The target is a carrier domain-containing protein from Micromonosporaceae, possibly one domain of it.

Target sequence: MDTSDTTDLRGRLADLVSEATGGEVAATDLLTGGSMVALGVDSLGLLRMVDAIESEYDVEVELNGPGRPLDTLDDLVALLTAAVPDDTR

Starting nanobody, numbered sequentially along the chain: EVQLVESGGGLVQAGGSLGLSCSASGLTIPNNLMGWYRQAPGKQREFVARILNEELATYADTVKGRFTISRDNAKNTVYLQMNSLKPEDTAVYYCSSLTLFGIRYWGQGTLVTVSS

Structure prediction before any mutation:
């Protein structure tokens, strides 16, 4: 069984990012798949988003490290689907 | 050059308290996402606490109520006050900074040993 539906994950991430902006960027706008920065998420909002994502998913997030930059919801989905441990105990 | 230098680690008895510091140079910590993580021997590094500003501090469930993260922007320093320590808190404690430019830095770590 796939332990995540990427549509559900993508929707949850949109909510988390929107909440990180205090609602100034709507989840529905984020779901279009555009650049979070272009949609109006500022640097502080991105850091609040990282705090929320790391807290909910127990991962370490780096936005502009030596790997790929994280700029869209689909980038976040890809990060989390690659990083989430297999919980098949 | 960016450096994060942890200090304050040591040996402490269970039930005791210990304060850790993380001094930053080469960056300023206001508006950075600062955090403490820890790694016990043979385990993966785990989140302990994060702080963005005085209004947003987040803790791992295992440390809530016992640990407090804080910062002093004038000294460019982040603190972790650890109370009611348990042997399970034994680990190397790492300071981390995620900057406004999206880059994460790590310190070298400071060892905390809690004896029963």
């Amino acid at each position: 069984m796939d332990t995540s539906d990427t549509t559900d994950l993508r929707g949850r991430l949109a909510d988390l990012v929107s909440e990180a902006t205090g609602g100034e960027v709507a989840a529905t706008d984020l779901l279009t798949g555009g650049s979070m920065v272009a949609l109006g998420v500022d640097s502080l909002g991105l850091l609040r988003m990282v705090d929320a994502i790391e807290s909910e998913y127990d991962v370490e997030v780096e936005l502009n490290g030596p790997g790929r930059p994280l700029d869209t919801l689909d980038d976040l989905v890809a990060l989390l689907t690659a990083a989430v441990p297999d919980d098949t105990r | 050059e960016v450096q994060l230098v942890e200090s304050g680690g040591g040996l402490v008895q269970a039930g005791g308290s210990l304060g850790l510091s993380c001094s930053a140079s080469g960056l300023t910590i206001p508006n950075n996402l600062m955090g403490w993580y820890r790694q016990a021997p043979g385990k993966q590094r785990e989140f302990v606490a994060r702080i963005l500003n005085e209004e947003l501090a987040t803790y791992a469930d295992t440390v809530k109520g016992r640990f407090t993260i804080s910062r002093d922007n004038a000294k460019n320093t982040v603190y972790l006050q650890m109370n009611s320590l348990k042997p399970e808190d034994t680990a190397v404690y790492y300071c981390s900074s995620l900057t406004l430019f999206g880059i994460r830095y790590w310190g070298q770590g400071t060892l905390v040993t809690v004896s029963s």

All structures and all rises or falls in binding are computed predictions, and none has been checked by measurement.

Problem: What does L56F + G102F + R104P do to the nanobody? Its L56 grazes target R48 and D51, and G102 makes backbone hydrogen bonds with target L63 and N64. Binder R104, in CDR3, forms a salt bridge with target E54, hydrogen-bonds to the V61 backbone and rests against E62.

Solution: Computed binding goes down sharply, so the start remains the working design. The mutant has no reliable predicted placement. Proline lacks arginine's charge and hydrogen-bond donors, a plausible cause, though the edits cannot be separated.

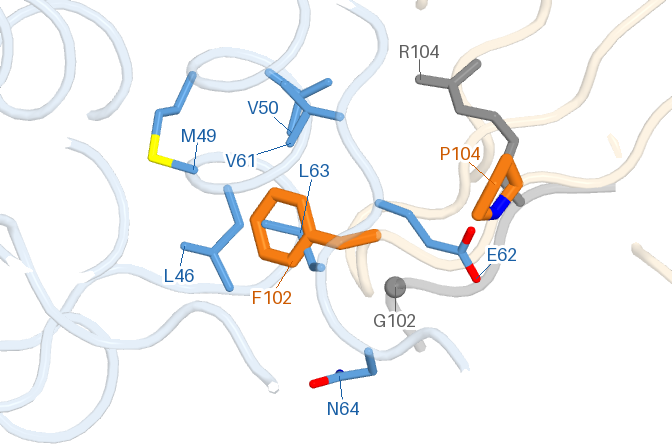
G102F + R104P near target V61, E62, L63 and N64, with old side chains gray, new ones orange and target residues blue. Dashes in these pictures mark polar contacts in a single prediction; the discussion ignores those that don't recur across predictions.

Problem: How does R50W + F101R + I103L fare? Binder R50, in CDR2, forms salt bridges with target D51 and E54 and hydrogen-bonds to S55 and the D51 backbone. The binder's F101 backbone bonds to target N64, while I103 brushes E62 and N64.

Solution: Computed binding falls a long way, and docking becomes uncertain. Tryptophan is bulky and neutral, probably a poor substitute for arginine between two acidic side chains.

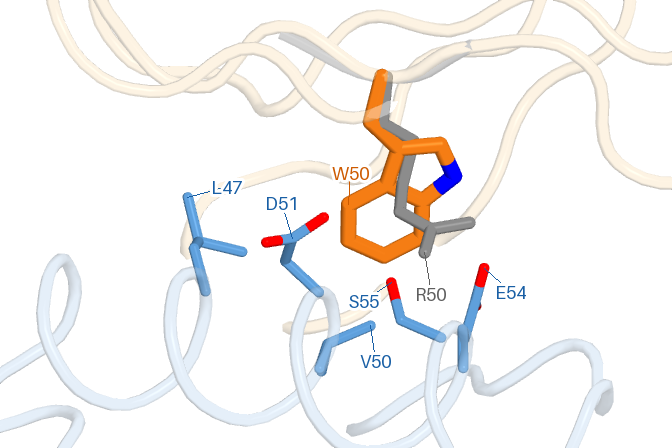
R50W beside target D51, E54 and S55.

Problem: What follows from L33W + L52S? In CDR1, L33 lies against target L47, V50 and D51; in CDR2, L52 lies against target L47 and R48.

Solution: A large drop in computed binding follows, with no trustworthy pose. Tryptophan may crowd the target helix, while serine gives up nonpolar contact.

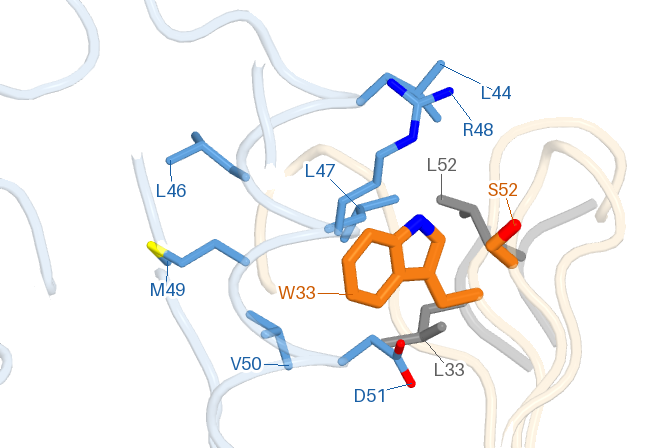
L33W + L52S near target L47, R48, V50 and D51.

Problem: Where does N53I + R104D lead? Binder N53 only skims target R48, and R104 pairs with target E54.

Solution: Computed binding goes down steeply and the mutant finds no convincing position. Aspartate would face target E54 and E62 with a like charge, so repulsion is a likely contributor.

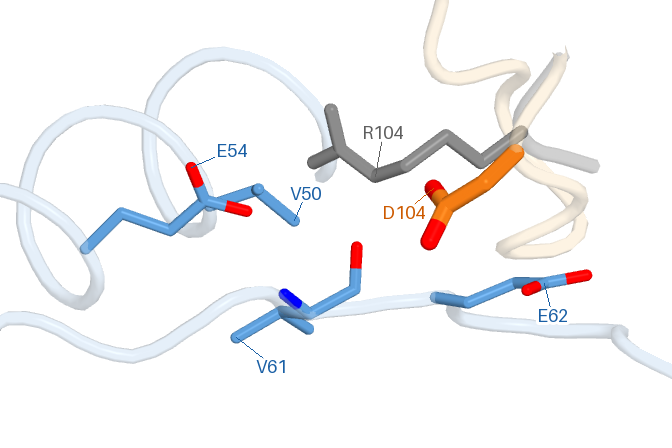
R104D near target E54, V61 and E62.

Problem: What about L33F + L100R + R104T? Binder L33 covers target L47, V50 and D51, L100 in CDR3 meets target S43 and L47, and R104 bridges to target E54.

Solution: Computed binding is far lower, and the placement is unresolved. Threonine cannot keep the salt bridge, and the other edits put a ring and a charge where leucines met a largely nonpolar surface. Any could matter.

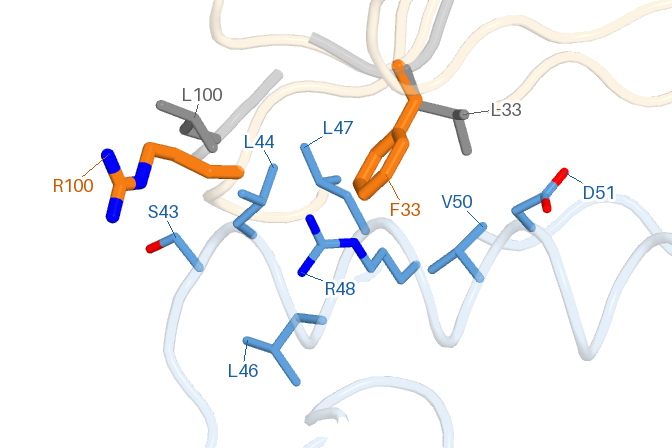
L33F + L100R beside target S43, L47, V50 and D51.

Problem: What does L98I + L100I bring? Both sit in CDR3, L98 against target L47 and V50, and L100 against target S43 and L47.

Solution: Computed binding goes up, and this mutant becomes the working design. I98 keeps both partners, while I100 keeps target S43 but eases off L47. The contacts do not explain the gain; isoleucine's branching near the backbone may steady the loop.

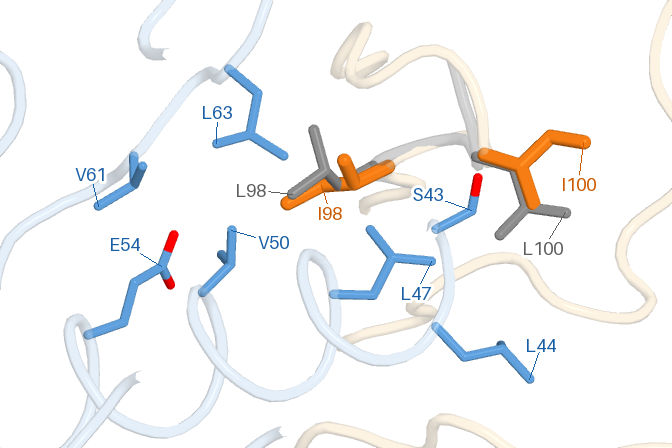
L98I + L100I near target S43, L47 and V50.

Problem: How does T58S + G102L + R104D compare? In CDR2, T58 hydrogen-bonds to target D51. Binder G102 bonds to the backbone of target L63 and N64, and R104 pairs with target E54.

Solution: Computed binding drops heavily, leaving no dependable pose. Serine retains a hydroxyl, so the charge reversal at binder position 104 is a stronger suspect.

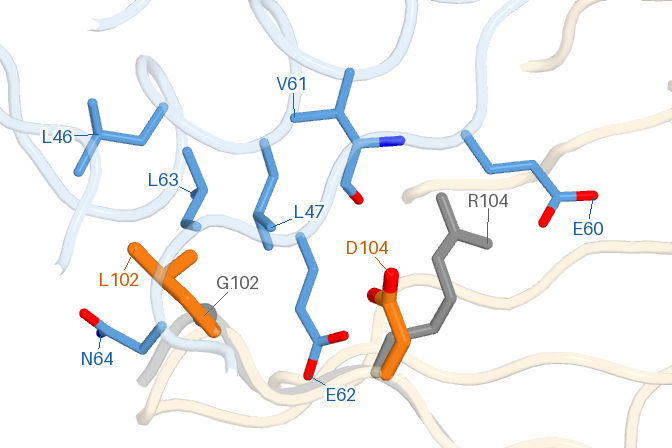
G102L + R104D along target E60 to N64.

Problem: What happens with L33V + T99K + F101Y? Binder L33 rests on target L47, V50 and D51, T99 grazes target L47, and the F101 backbone bonds to target N64.

Solution: Down goes computed binding, by a wide margin, and the docking is unclear. Valine may be too short to fill leucine's place, and lysine may suit the neighborhood of target L47 poorly.

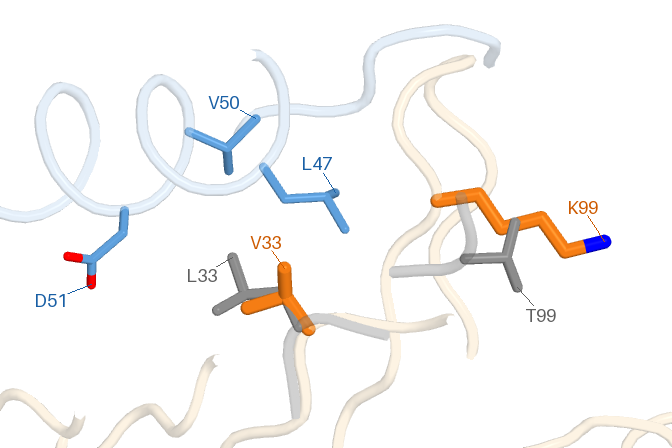
L33V + T99K near target L47, V50 and D51.

Problem: What comes of T99Y + F101Y + I103P? Binder T99 brushes target L47, F101 has its backbone bond to target N64, and I103 skims target E62 and N64.

Solution: Computed binding goes up, and all three edits enter the working design. The new residues touch only lightly: each grazes target N64, with Y101 also near S43 and P103 near E62. Elsewhere, binder I100 gains packing with target L46 and L47, and R50 with target E54. Binder L52 loses its packing with target R48, I98 its packing with V50, and G102 its backbone bond to N64. Proline may help reshape the loop so that I100 seats better. F101Y alone evidently does not rule out a gain.

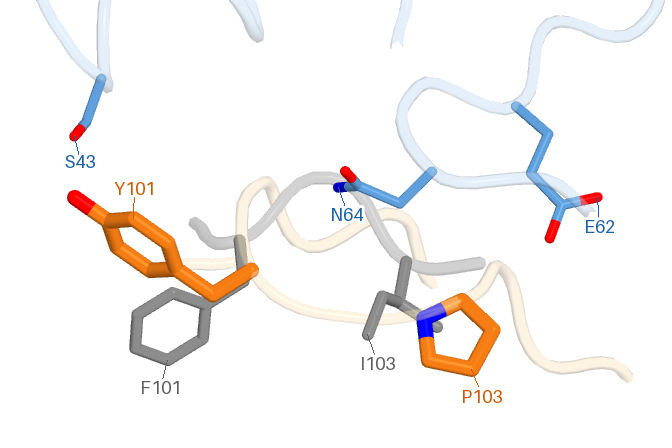
F101Y + I103P near target S43, E62 and N64.

Problem: How does N31F + I98V + R104F turn out? Binder N31 grazes target L47, and I98 lightly meets target L47, V50, E54 and V61. Binder R104 bridges to target E54 and contacts E60, V61 and E62.

Solution: Computed binding sinks far below the working design's, with no settled placement. Phenylalanine offers bulk without charge, probably a poor match for this acidic patch.

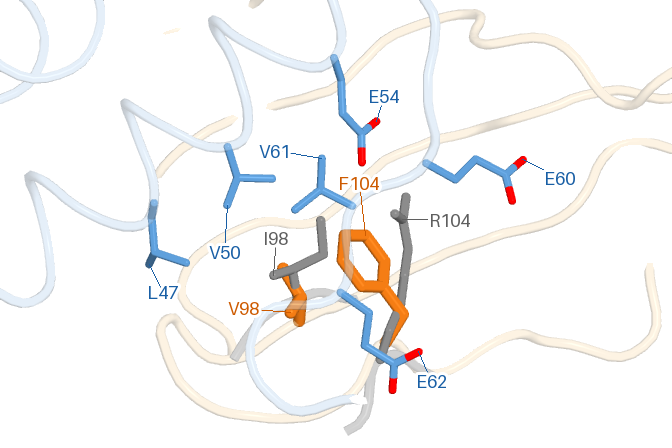
I98V + R104F near target V50, E54, E60 and E62.

Problem: What is the effect of L33Y + L56Q + I98V? Binder L33 sits on target L47, V50 and D51. Binder L56 skims target R48 and D51, and I98 skims target L47, V50, E54 and V61.

Solution: There is a steep fall in computed binding, and the pose is uncertain. L33 has the closest contacts of the three, so an ill-fitting ring there is a reasonable guess.

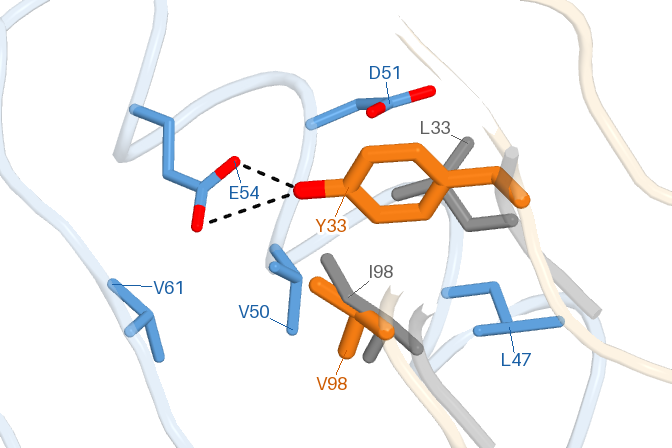
L33Y + I98V near target L47, V50, D51 and E54.

Problem: And L33M + L52Y + G102Y? Binder L33 meets target L47, V50 and D51, L52 now lies against target L44 and L47, and G102 just reaches target N64.

Solution: Computed binding goes down greatly, and no credible docking emerges. Methionine is a mild replacement, but it arrives with two large rings; tyrosine at 52 may disrupt the snug contact among leucines.

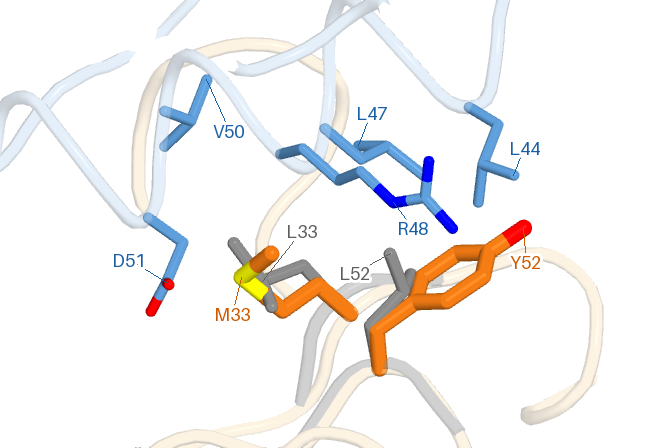
L33M + L52Y beside target L44, L47, V50 and D51.

Problem: What results from T58R + I100E + R104D? Binder T58 bonds to target D51, and R104 pairs with target E54. Binder I100 nestles against target S43, L46, L47 and L63, its backbone bonding to N64.

Solution: Computed binding plunges, and the mutant cannot be placed with confidence. Glutamate among leucines and aspartate beside glutamates are both likely to be costly.

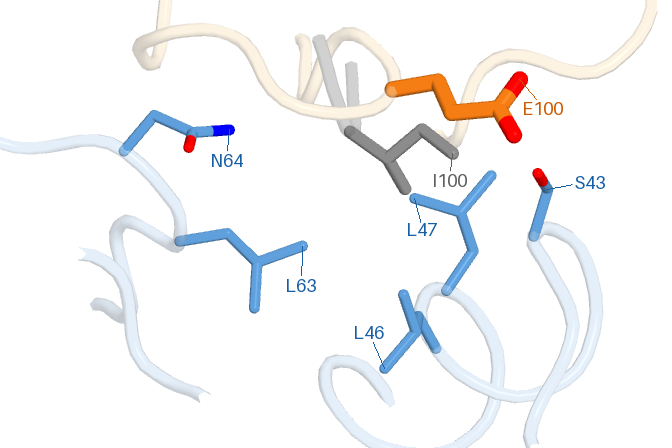
I100E near target S43, L46, L47 and L63.

Problem: Where does T58I + Y99R + G102V leave the design? Binder T58 hydrogen-bonds to target D51, while Y99 and G102 brush target N64.

Solution: Computed binding ends up much lower, without a reliable pose. Isoleucine has no hydroxyl for target D51, and the CDR3 edits may also disturb the loop.

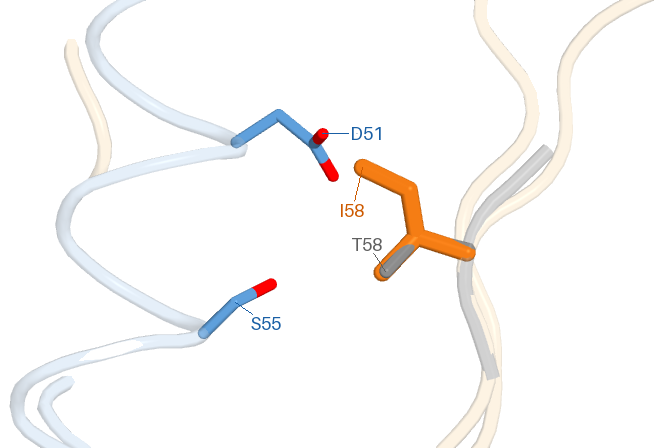
T58I beside target D51 and S55.

Problem: How does L52T + R104L perform? Binder L52 lies against target L44 and L47, and R104 links to target E54, V61 and E62.

Solution: Computed binding goes down markedly and the placement is doubtful. The mutant puts a small polar residue at a nonpolar site and a nonpolar one at a charged site, and either mismatch could be responsible.

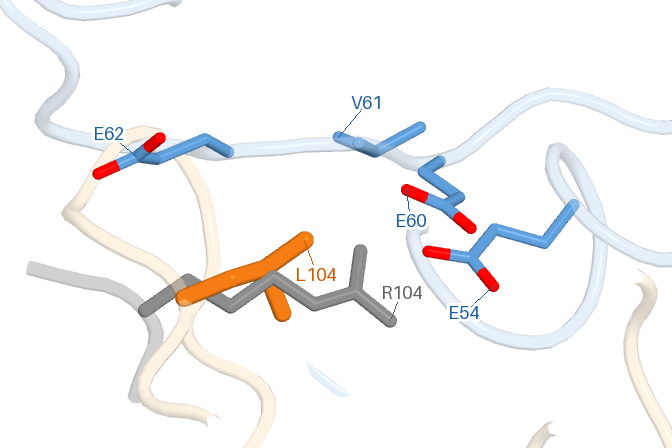
R104L near target E54, E60, V61 and E62.

Problem: What does I100V + Y101N + G102L do? Binder I100 rests against target S43, L46, L47 and L63 and bonds to N64. Binder Y101 grazes target S43 and N64, and G102 grazes N64.

Solution: Computed binding goes up, making this the working design. V100 keeps the same contacts except the packing with target L63, while N101 and L102 only skim target N64. The contacts leave the gain unexplained. Glycine is not essential at 102 in this loop, so earlier losses involving that position may reflect companion edits or a different loop shape.

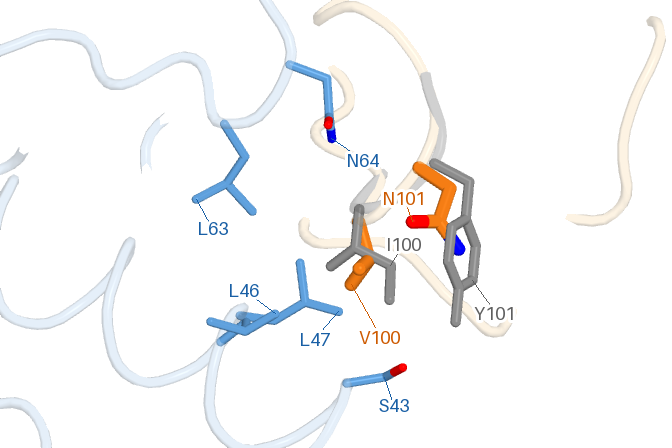
I100V + Y101N near target S43, L46, L47 and N64.

Problem: What follows from N32D + L33R + L56V? Binder N32 brushes target L47, L33 covers target L47, V50 and D51, and L56 skims target R48 and D51.

Solution: A large fall in computed binding comes with an unresolved pose. Although target D51 is close, arginine probably fits poorly over L47 and V50.

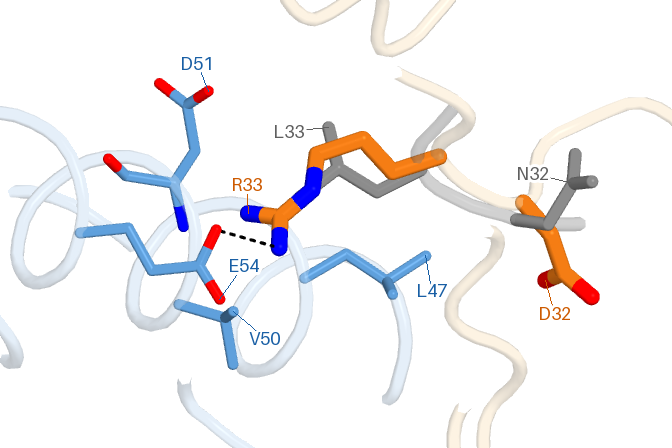
N32D + L33R near target L47, V50, D51 and E54.

Problem: How about L33E + N53A + N101Y? Binder L33 has the same target partners, L47, V50 and D51. Binder N53 grazes target L44, and N101 grazes target N64.

Solution: Computed binding drops a long way, with no convincing placement. Tyrosine at 101 served in a previous working design, which points more toward glutamate, set against nonpolar side chains and acidic target D51.

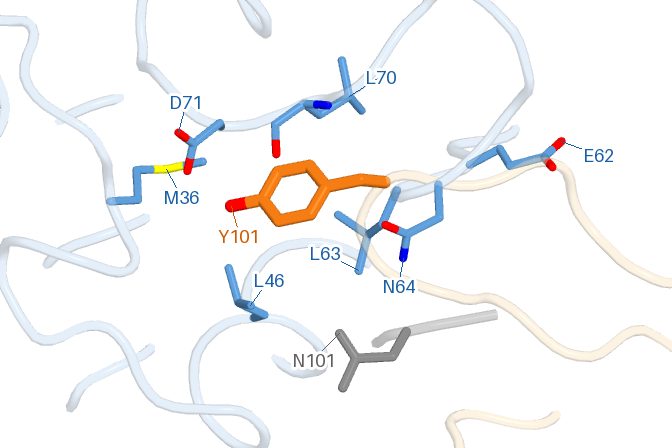
N101Y near target E62, L63 and N64.

Problem: What happens with N32R + Y99F + R104H? Binder N32 brushes target L47, and Y99 brushes target L47, L63 and N64. Binder R104 bridges to target E54 and bonds to V61 and E62.

Solution: Computed binding goes down sharply, and the docking is uncertain. Histidine is shorter than arginine and mostly neutral, so it probably cannot sustain the salt bridge.

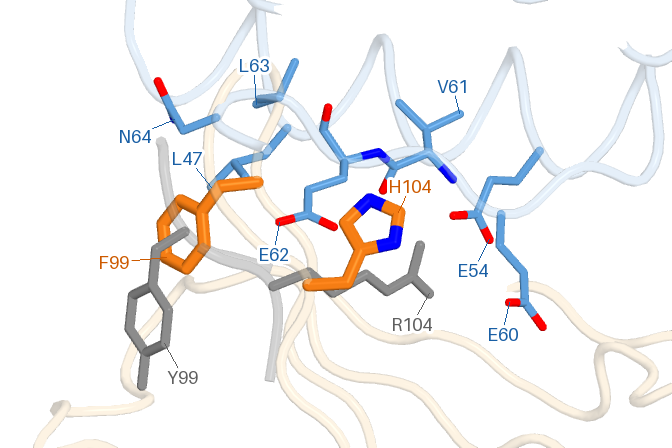
Y99F + R104H near target L47, E54, E62 and N64.

The best design overall carries L98I + T99Y + L100V + F101N + G102L + I103P, all in CDR3. Its computed binding is far above the start's, and its predicted interface is moderately confident.

Final sequence: EVQLVESGGGLVQAGGSLGLSCSASGLTIPNNLMGWYRQAPGKQREFVARILNEELATYADTVKGRFTISRDNAKNTVYLQMNSLKPEDTAVYYCSSIYVNLPRYWGQGTLVTVSS

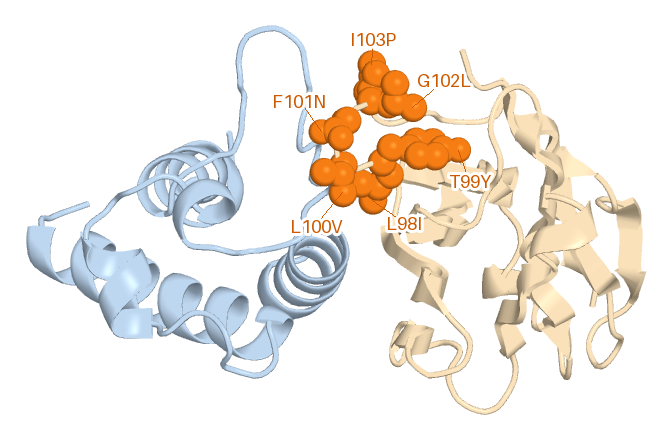
The final complex, with the target pale blue, the binder pale orange and side chains that differ from the start as orange spheres.

The predictions favor a binder that covers the target's nonpolar helical patch with medium-sized aliphatic side chains: L33 on target L47 and V50, L52 on target L44 and L47, and valine or isoleucine at 100 on target S43, L46 and L47, with a backbone bond to N64.

For the neighboring acidic surface, they favor arginines and hydrogen-bond donors. Binder R50 pairs with target D51 and E54, and R104 with target E54 and the backbone of the adjoining loop. Binder T58 bonds to target D51 and Y37 to E54, while framework R45 and W106 engage target E60.

The predictions argue against charges on the nonpolar patch and acids facing the target's acids. Every mutant replacing binder L33, R50, L52, T58 or R104 loses computed binding, though none tests such an edit alone. The room for predicted gains lies in CDR3 positions 98 to 103, with those anchors left in place.